This four-helix bundle protein from bacteria offers a binder a mixed surface. Greasy and small residues, F7, Y10, L47, A50, A53, G54 and F64, lie among charged ones, D3, K6, E51 and R55, with Y56 in a nearby loop. A good partner must cover the greasy part closely while giving the charges something suitable to face.

Target sequence: MFDFEKFEVYKKAKLFFNDITTFLEESKRLNNRISDQLYRAALSIPLNIAEGAGRYSKPDKRNFYTIARGSVFECTAIIDILHDKDMLSQNQKEEYYNKLEELSKMLSGLINSLR

The binder was a nanobody, a single antibody domain that reaches its target mainly through three loops, CDR1, CDR2 and CDR3. Residues are numbered sequentially along each chain, not by an antibody scheme.

Starting nanobody: QVKLEESGGGLVQAGGSLRLSCAASGSTSSIFAMGWFRQAPGKEREFVADITSYGGRTYYADSVKGRFTIYRDNYKNTVYLQMNSLKPEDTAVYYCNAFLLSDLEHYWGQGTQVTVSS

Modelled complex:
Amino acid sequence: MFDFEKFEVYKKAKLFFNDITTFLEESKRLNNRISDQLYRAALSIPLNIAEGAGRYSKPDKRNFYTIARGSVFECTAIIDILHDKDMLSQNQKEEYYNKLEELSKMLSGLINSLR
Amino acid sequence: QVKLEESGGGLVQAGGSLRLSCAASGSTSSIFAMGWFRQAPGKEREFVADITSYGGRTYYADSVKGRFTIYRDNYKNTVYLQMNSLKPEDTAVYYCNAFLLSDLEHYWGQGTQVTVSS
């Protein structure tokens, strides 16, 4: 595994989280519970990447990266729900999905490298 | 730049106790976790325990669970390892470790010797 890949996915996860917080700030009409759910899921991605990077054993690292990837899937589902409710444009949904797909692929690569 | 200073090592009889301390100084704001590794003669360095700055969550190697306790003093940026029921196989150099968010890398102290006599 290349060490710089873990830092690259961490940086991209933080950028995605920043994009989500900007979206939530600009969308103050959203239901508070959905907004909180998306906020927590988006924040969980970089936090679990950092946790996995700091673990020593391969099983521990793999566990945390798997949790981070689960949070990517949760964000994906919430974005789909928000789009169904007309709270996101099609262009916004596509932009978020591209970022989430990249995160998912990078995390899957990290997870597979630790088998 | 972070600096880690260990203390509390020494010689102790089997069944005894020691408490290790590690004080972090310098650029400590990006520390995500602090903890301890050890290296016995002729063996690879191995994880012992750590505690996260976020939430104070602790992790232990299986070989020390129930005997060692890690905790921290938030005011002093100091982490402690309470080692009880010590065994000769716990004999090692114990290294303080900090894991930093700024680069996702581990940083190490100089080590402190723990020797457990039978």
């Amino acid at each position: 595994m290349f060490d710089f890949e873990k830092f690259e996915v961490y940086k991209k996860a933080k950028l995605f989280f920043n994009d989500i917080t900007t979206f939530l700030e600009e969308s103050k009409r959203l239901n508070n519970r959905i907004s909180d759910q998306l906020y927590r899921a988006a924040l969980s991605i970089p936090l679990n990447i950092a946790e996995g990077a700091g673990r020593y054993s391969k099983p521990d690292k793999r566990n945390f990266y798997t949790i981070a990837r689960g949070s990517v899937f949760e964000c994906t589902a919430i974005i789909d729900i928000l789009h169904d409710k007309d709270m996101l444009s099609q262009n916004q949904k596509e932009e978020y999905y591209n970022k989430l797909e990249e995160l998912s692929k990078m995390l899957s690569g990290l997870i597979n490298s630790l088998r | 730049q972070v600096k880690l200073e260990e203390s509390g090592g020494g010689l102790v009889q089997a069944g005894g106790s020691l408490r290790l301390s590690c004080a972090a100084s310098g650029s400590t704001s990006s520390i995500f976790a602090m903890g301890w590794f050890r290296q016995a003669p002729g063996k690879e360095r191995e994880f012992v325990a750590d505690i996260t700055s976020y939430g104070g969550r602790t992790y232990y190697a299986d070989s020390v669970k129930g005997r060692f306790t890690i905790y921290r003093d938030n005011y002093k940026n100091t982490v402690y390892l309470q080692m009880n029921s010590l065994k000769p196989e716990d004999t090692a150099v114990y290294y303080c470790n900090a894991f930093l968010l700024s680069d996702l890398e581990h940083y190490w102290g100089q080590g402190t010797q723990v020797t457990v006599s039978s």

Every structure and every outcome below was computed; none was measured at the bench.

In the starting model, the binder's CDR3 covered the greasy centre. L104 packed on target residues K6, F7, Y10, A50 and A53, and its backbone hydrogen-bonded to K6. L101 packed on Y10, F99 on A53 and G54, and H106 hydrogen-bonded to the backbone of G54. In CDR1, F32 lay on A50 and E51. CDR2 supplied D50, in a salt bridge with R55, R57, in a salt bridge with E51, Y54 against L47, and Y59 against R55 and F64. From the framework, F37 packed on Y56, and the backbone of R45 hydrogen-bonded to it. This design was the first template, the running best to which each mutant was compared.

The first mutant, F99L/E105H, changed two CDR3 residues. Its predicted affinity was much lower, and the template stayed. F99 had packed on the target's A53 and G54, while E105 only grazed D3. The mutant gave no reliable placement from which to read new contacts. Leucine is smaller than phenylalanine and not aromatic, so it may have covered A53 and G54 less well, though the share of E105H is unknown.

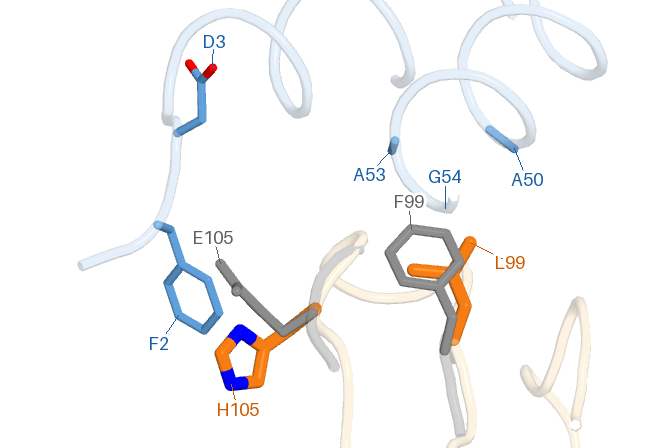
F99L/E105H with the old side chains in gray, the new ones in orange and target residues F2, D3, A50, A53 and G54 in blue. Each close-up shows one of several predicted models, with close polar atoms joined by dashes; the text goes by what most predictions agree on, which may be fewer bonds.

The next mutant, F32D/E105Q, paired a CDR1 substitution with one in CDR3. The modelled interface deteriorated badly, so neither change was kept. F32 had packed on the target's A50 and E51, and E105 had made slight contact with D3. The model no longer docked with any certainty. Aspartate swaps a greasy ring for a negative charge near E51, itself negative, which probably hurt.

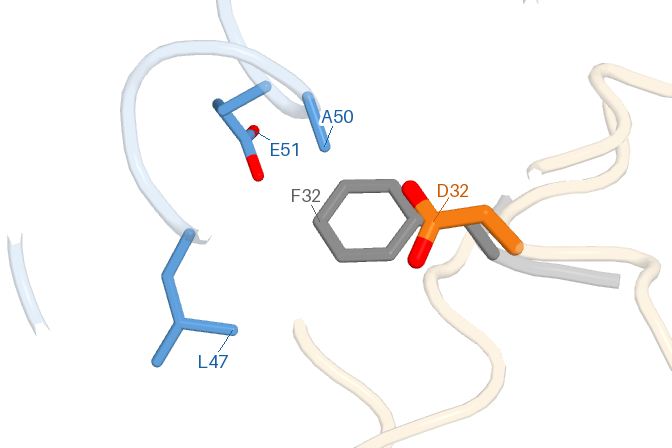
F32D, drawn with target residues L47, A50 and E51.

F32S/D103Y returned to the same CDR1 position and added a tyrosine in CDR3. It came out far behind in the prediction, and the template was unchanged. Serine is small and polar, so it likely could not replace the packing of F32 on the target's A50 and E51. D103 had only brushed F7, and the uncertain pose did not show what Y103 would do there.

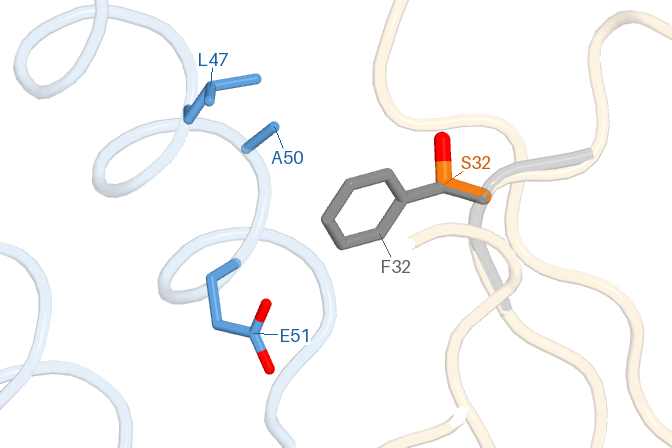
F32S, laid onto the earlier design's pose, with target residues L47, A50 and E51.

F32W/D50A kept an aromatic residue in CDR1 but removed a charge from CDR2. Predicted affinity fell sharply, and both substitutions were dropped. D50 had formed a salt bridge with the target's R55, and alanine has no charge with which to do so. That loss may have contributed, but the larger ring at position 32 changed too, and no dependable pose remained to separate them.

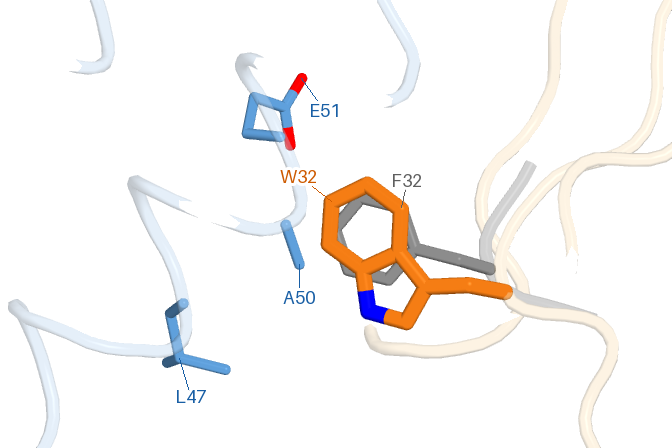
F32W, shown with target residues L47, A50 and E51.

S102T/L104I made two conservative-looking changes in CDR3. The prediction was nonetheless much worse, and the template held. L104 had packed on the target's K6, F7, Y10, A50 and A53, while S102 barely met F7. Isoleucine is as greasy as leucine but branches differently, so shape may matter at 104 as well as greasiness. With the binding pose now in doubt, that stays an inference.

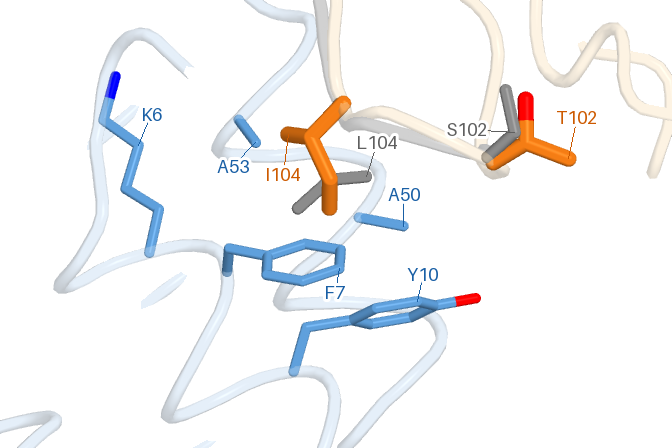
S102T/L104I, with target residues K6, F7, Y10, A50 and A53.

S30D/G55N altered CDR1 and CDR2. Predicted affinity rose, and both substitutions were carried forward into a new template. Neither old residue had a lasting contact with the target, and neither did D30 or N55. The contacts therefore do not explain the gain, nor do they show which change produced it.

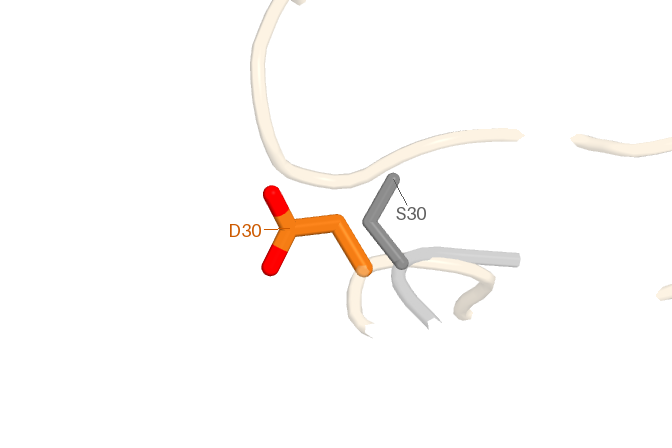
S30D, with no target residue close enough to be drawn.

Y54D/L104Y, built on that new template, changed CDR2 and CDR3 together. Its predicted affinity was far lower, so the template remained. Y54 had packed on the target's L47, and L104 had filled the greasy centre. Aspartate offers a charge where L47 is greasy, a likely poor match. Tyrosine at 104 is bulkier and more polar than leucine, but the model gave no firm view of how either newcomer sat.

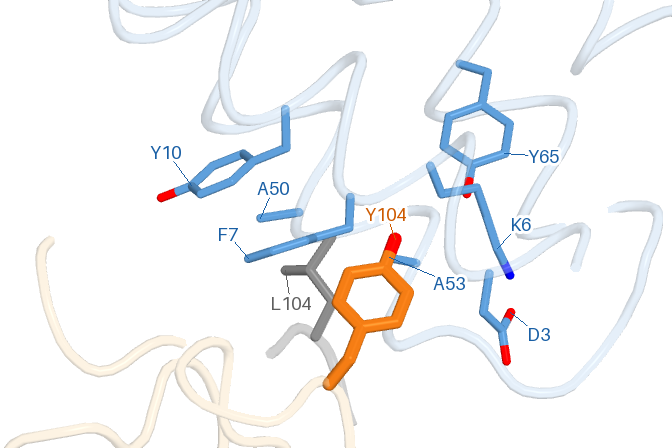
L104Y, drawn with target residues D3, K6, F7, Y10, A50, A53 and Y65.

F32W/Y54F kept both positions aromatic. Even so, the modelled interface deteriorated greatly, and neither substitution survived. F32 had lain on the target's A50 and E51, and Y54 on L47. Tryptophan is larger than phenylalanine and may have been too big for its place, whereas Y54F removed only a hydroxyl. Since the predicted docking was unsettled, the blame could not be divided.

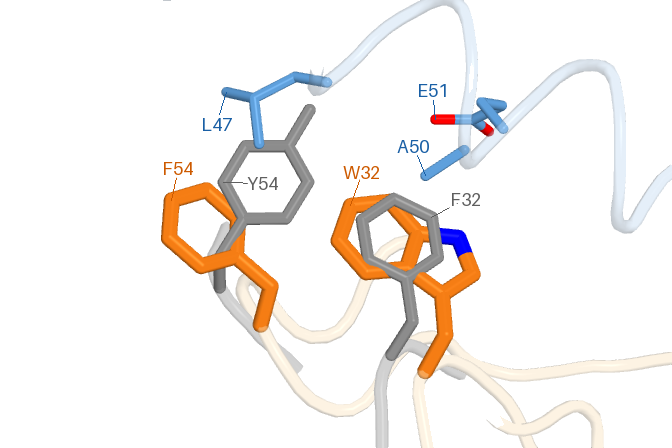
F32W/Y54F, with target residues L47, A50 and E51.

R57E/L104F reversed a charge in CDR2 and put an aromatic ring in CDR3. It came out behind in the prediction, by a plain margin, and the template stayed. This time the contacts could be read. R57 had a salt bridge with the target's E51; E57, which shares E51's negative charge, had no steady contact. F104 kept the packing of L104 and added I49, but the backbone hydrogen bond to K6 was gone. Either loss could have contributed.

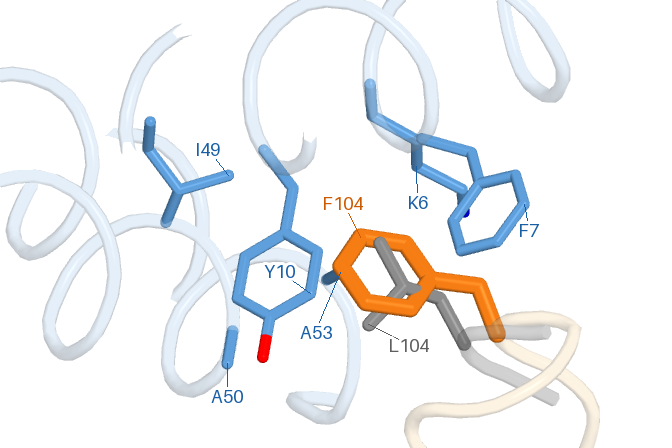
L104F, shown with target residues K6, F7, Y10, I49, A50 and A53.

F99N/L104W changed two of the main CDR3 contacts. Predicted affinity was much lower, and the template was kept. F99 had packed on the target's A53 and G54, and L104 on the greasy centre with its hydrogen bond to K6. Asparagine is polar and lacks a ring, so it was probably a weak substitute for F99. Tryptophan is far bulkier than leucine, but without a trustworthy pose its effect could not be isolated.

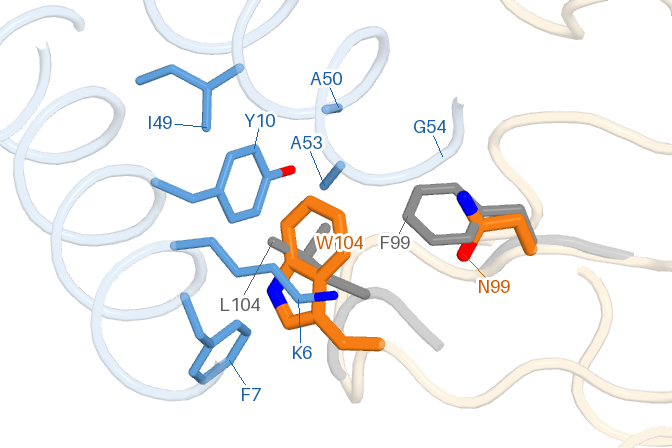
F99N/L104W, laid onto the earlier design's pose, with target residues K6, F7, Y10, I49, A50, A53 and G54.

Y54I/S102Y exchanged an aromatic residue in CDR2 and added one in CDR3. The prediction was worse, though not drastically, and neither change was adopted. Y54 had packed on the target's L47, while I54 only skimmed it, perhaps because isoleucine is smaller. Y102 touched F7 as lightly as S102 had, so the larger side chain brought no visible benefit.

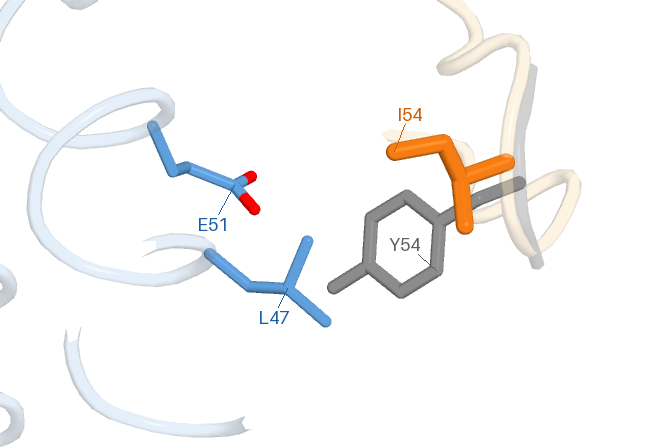
Y54I, with target residues L47 and E51.

Y59R/L101F placed a positive charge in CDR2 and a ring in CDR3. Predicted affinity dropped steeply, leaving the template as it was. In that template Y59 lay only lightly against the target's R55, and L101 packed on Y10. Arginine near R55 sets two positive charges close together, a plausible source of trouble. The mutant's position on the target was too uncertain to confirm this.

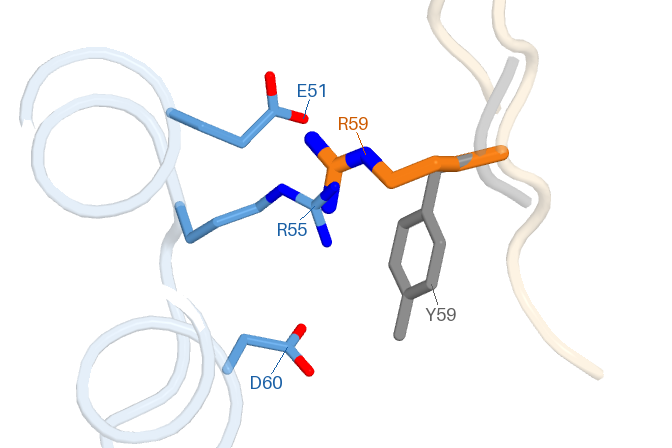
Y59R, drawn with target residues E51, R55 and D60.

A33S/S53F made one small change in CDR1 and one large change in CDR2. Predicted affinity was higher, and S33 and F53 joined the template. Neither position had a steady target contact before or after. The gain thus had no visible cause at the interface, and its source could be either substitution or both.

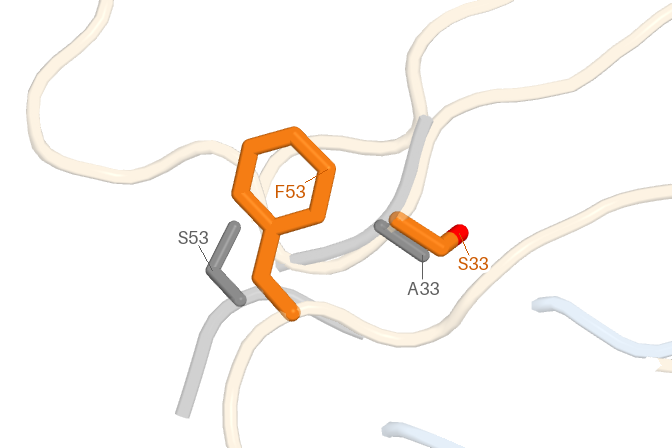
A33S/S53F, with no target residue close enough to be drawn.

F53S/G56D undid the newly gained phenylalanine and added an acid in CDR2. The modelled interface was plainly poorer, so F53 and G56 stayed. None of these residues, old or new, held a steady contact with the target. Elsewhere, L104 lost its packing on A50, but the model did not show how the CDR2 changes led to that. The result fits a useful F53, yet G56D could also be responsible.

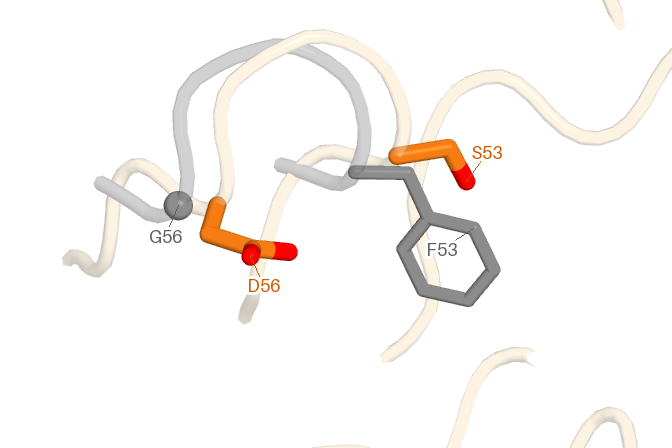
F53S/G56D, with no target residue close enough to be drawn.

L101F/L104F placed two rings in CDR3. Predicted affinity was lower, and both leucines were retained. L101 had packed on the target's Y10; F101 made only faint contact with F7 and Y10. F104 again packed broadly, reaching I49, and again lacked the backbone hydrogen bond to K6. Losing that bond may be part of the cost of phenylalanine at 104, although L101F changed alongside it.

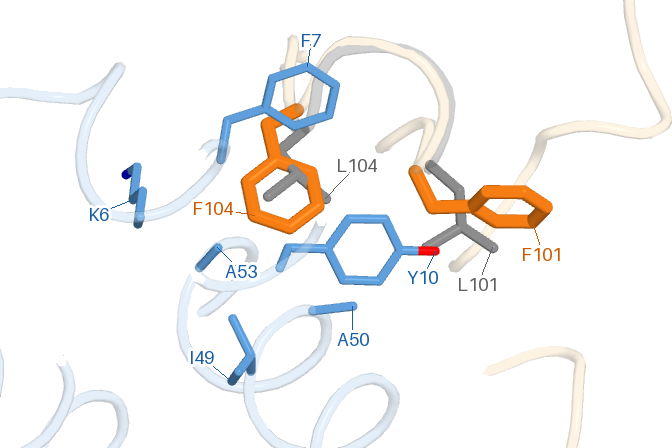
L101F/L104F, with target residues K6, F7, Y10, I49, A50 and A53.

Y59R/F99N brought arginine back to CDR2 and asparagine back to CDR3. It fell far behind in the prediction, and the template was untouched. By now Y59 hydrogen-bonded to the target's E51, and F99 packed on A53 and G54. Arginine could in principle suit E51's negative charge, but R55 was also close, and asparagine gave up the greasy ring. The pose was not dependable enough to weigh these effects.

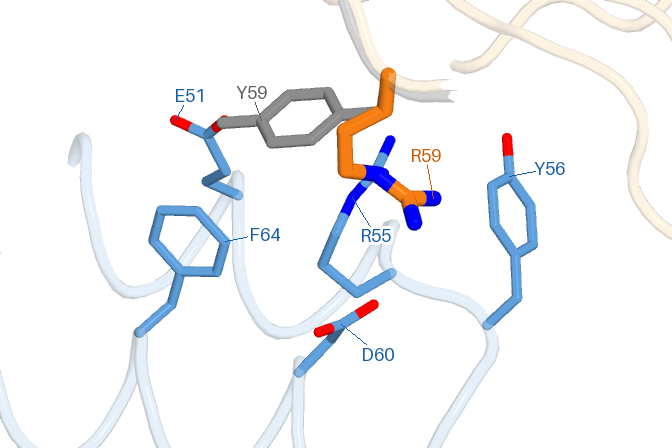
Y59R, laid onto the earlier design's pose, with target residues E51, R55, Y56, D60 and F64.

S33I/T52V made one residue in CDR1 and one in CDR2 greasier. Predicted affinity rose, and both entered the template. S33 had no steady contact, whereas I33 packed on the target's G54, as a larger, greasier side chain plausibly could. V52 still touched E51 only lightly and now brushed R55 too. The new packing is a likely contributor, but T52V was not tested apart from it.

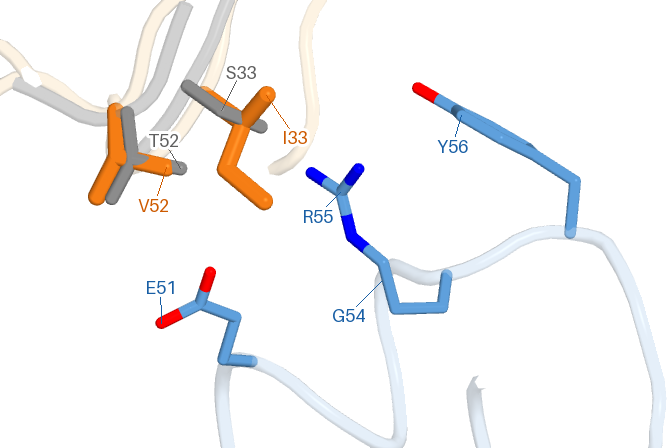
S33I/T52V, shown with target residues E51, G54, R55 and Y56.

L101I/L104A reshaped one CDR3 leucine and cut the other short. Predicted affinity was much lower, and the template stood. I101 kept its packing on the target's Y10 and added A50, yet A104 had no steady contact at all. The hydrogen bond from H106 to the backbone of G54 also vanished. Alanine was probably too small to fill the space L104 had occupied.

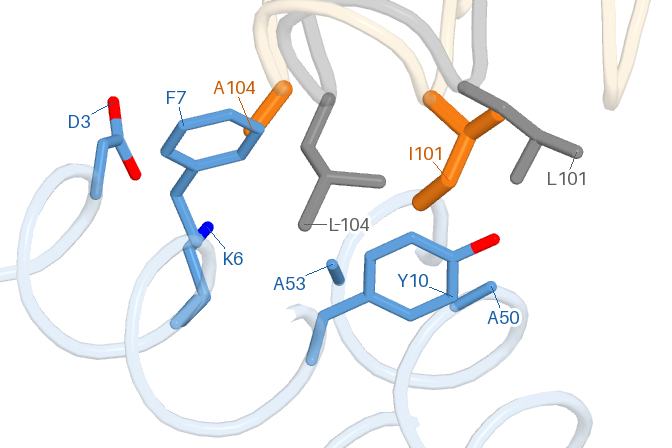
L101I/L104A, with target residues D3, K6, F7, Y10, A50 and A53.

The best design was therefore the template carrying S30D, A33I, T52V, S53F and G55N relative to the start. Its predicted affinity was much higher than the starting nanobody's, and its modelled interface was confident.

Final nanobody: QVKLEESGGGLVQAGGSLRLSCAASGSTSDIFIMGWFRQAPGKEREFVADIVFYNGRTYYADSVKGRFTIYRDNYKNTVYLQMNSLKPEDTAVYYCNAFLLSDLEHYWGQGTQVTVSS

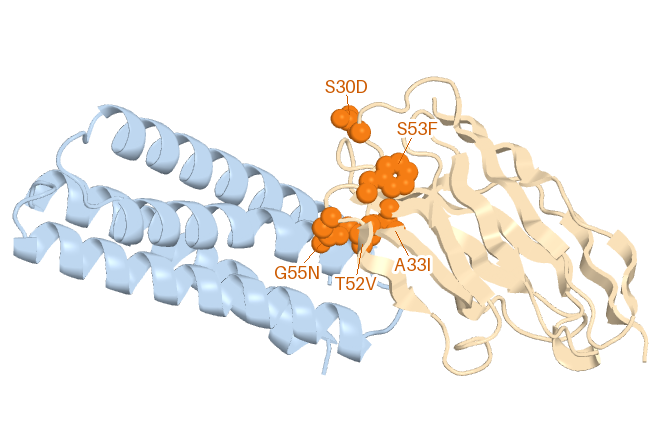
The whole final complex, with the target in pale blue, the binder in pale orange and the side chains that differ from the start as orange spheres.

For this target, the predictions favor a greasy CDR3 centre. Leucine at 104 is the best supported choice: isoleucine, tyrosine, phenylalanine, tryptophan and alanine all did worse there, though always beside another change. Leucine at 101 and phenylalanine at 99 also look worth keeping, with the same doubt. F32 should stay aromatic but no larger, since aspartate, serine and tryptophan all accompanied large predicted losses.

Around that centre, the predictions favor tyrosine at 54 to cover the target's L47 and tyrosine at 59 near E51 and R55; arginine at 59 is best avoided. D50 suits R55, and R57 suited E51 in the starting model, but each was tested only in a pair. H106, which holds the backbone of G54, was never changed. Isoleucine at 33 adds packing on G54, while D30, F53 and N55 accompanied predicted gains that their contacts do not explain. Altogether, the predictions favor well-fitted greasy side chains over the middle and opposite charges at the edge, and they warn against polar, undersized or oversized replacements in the core.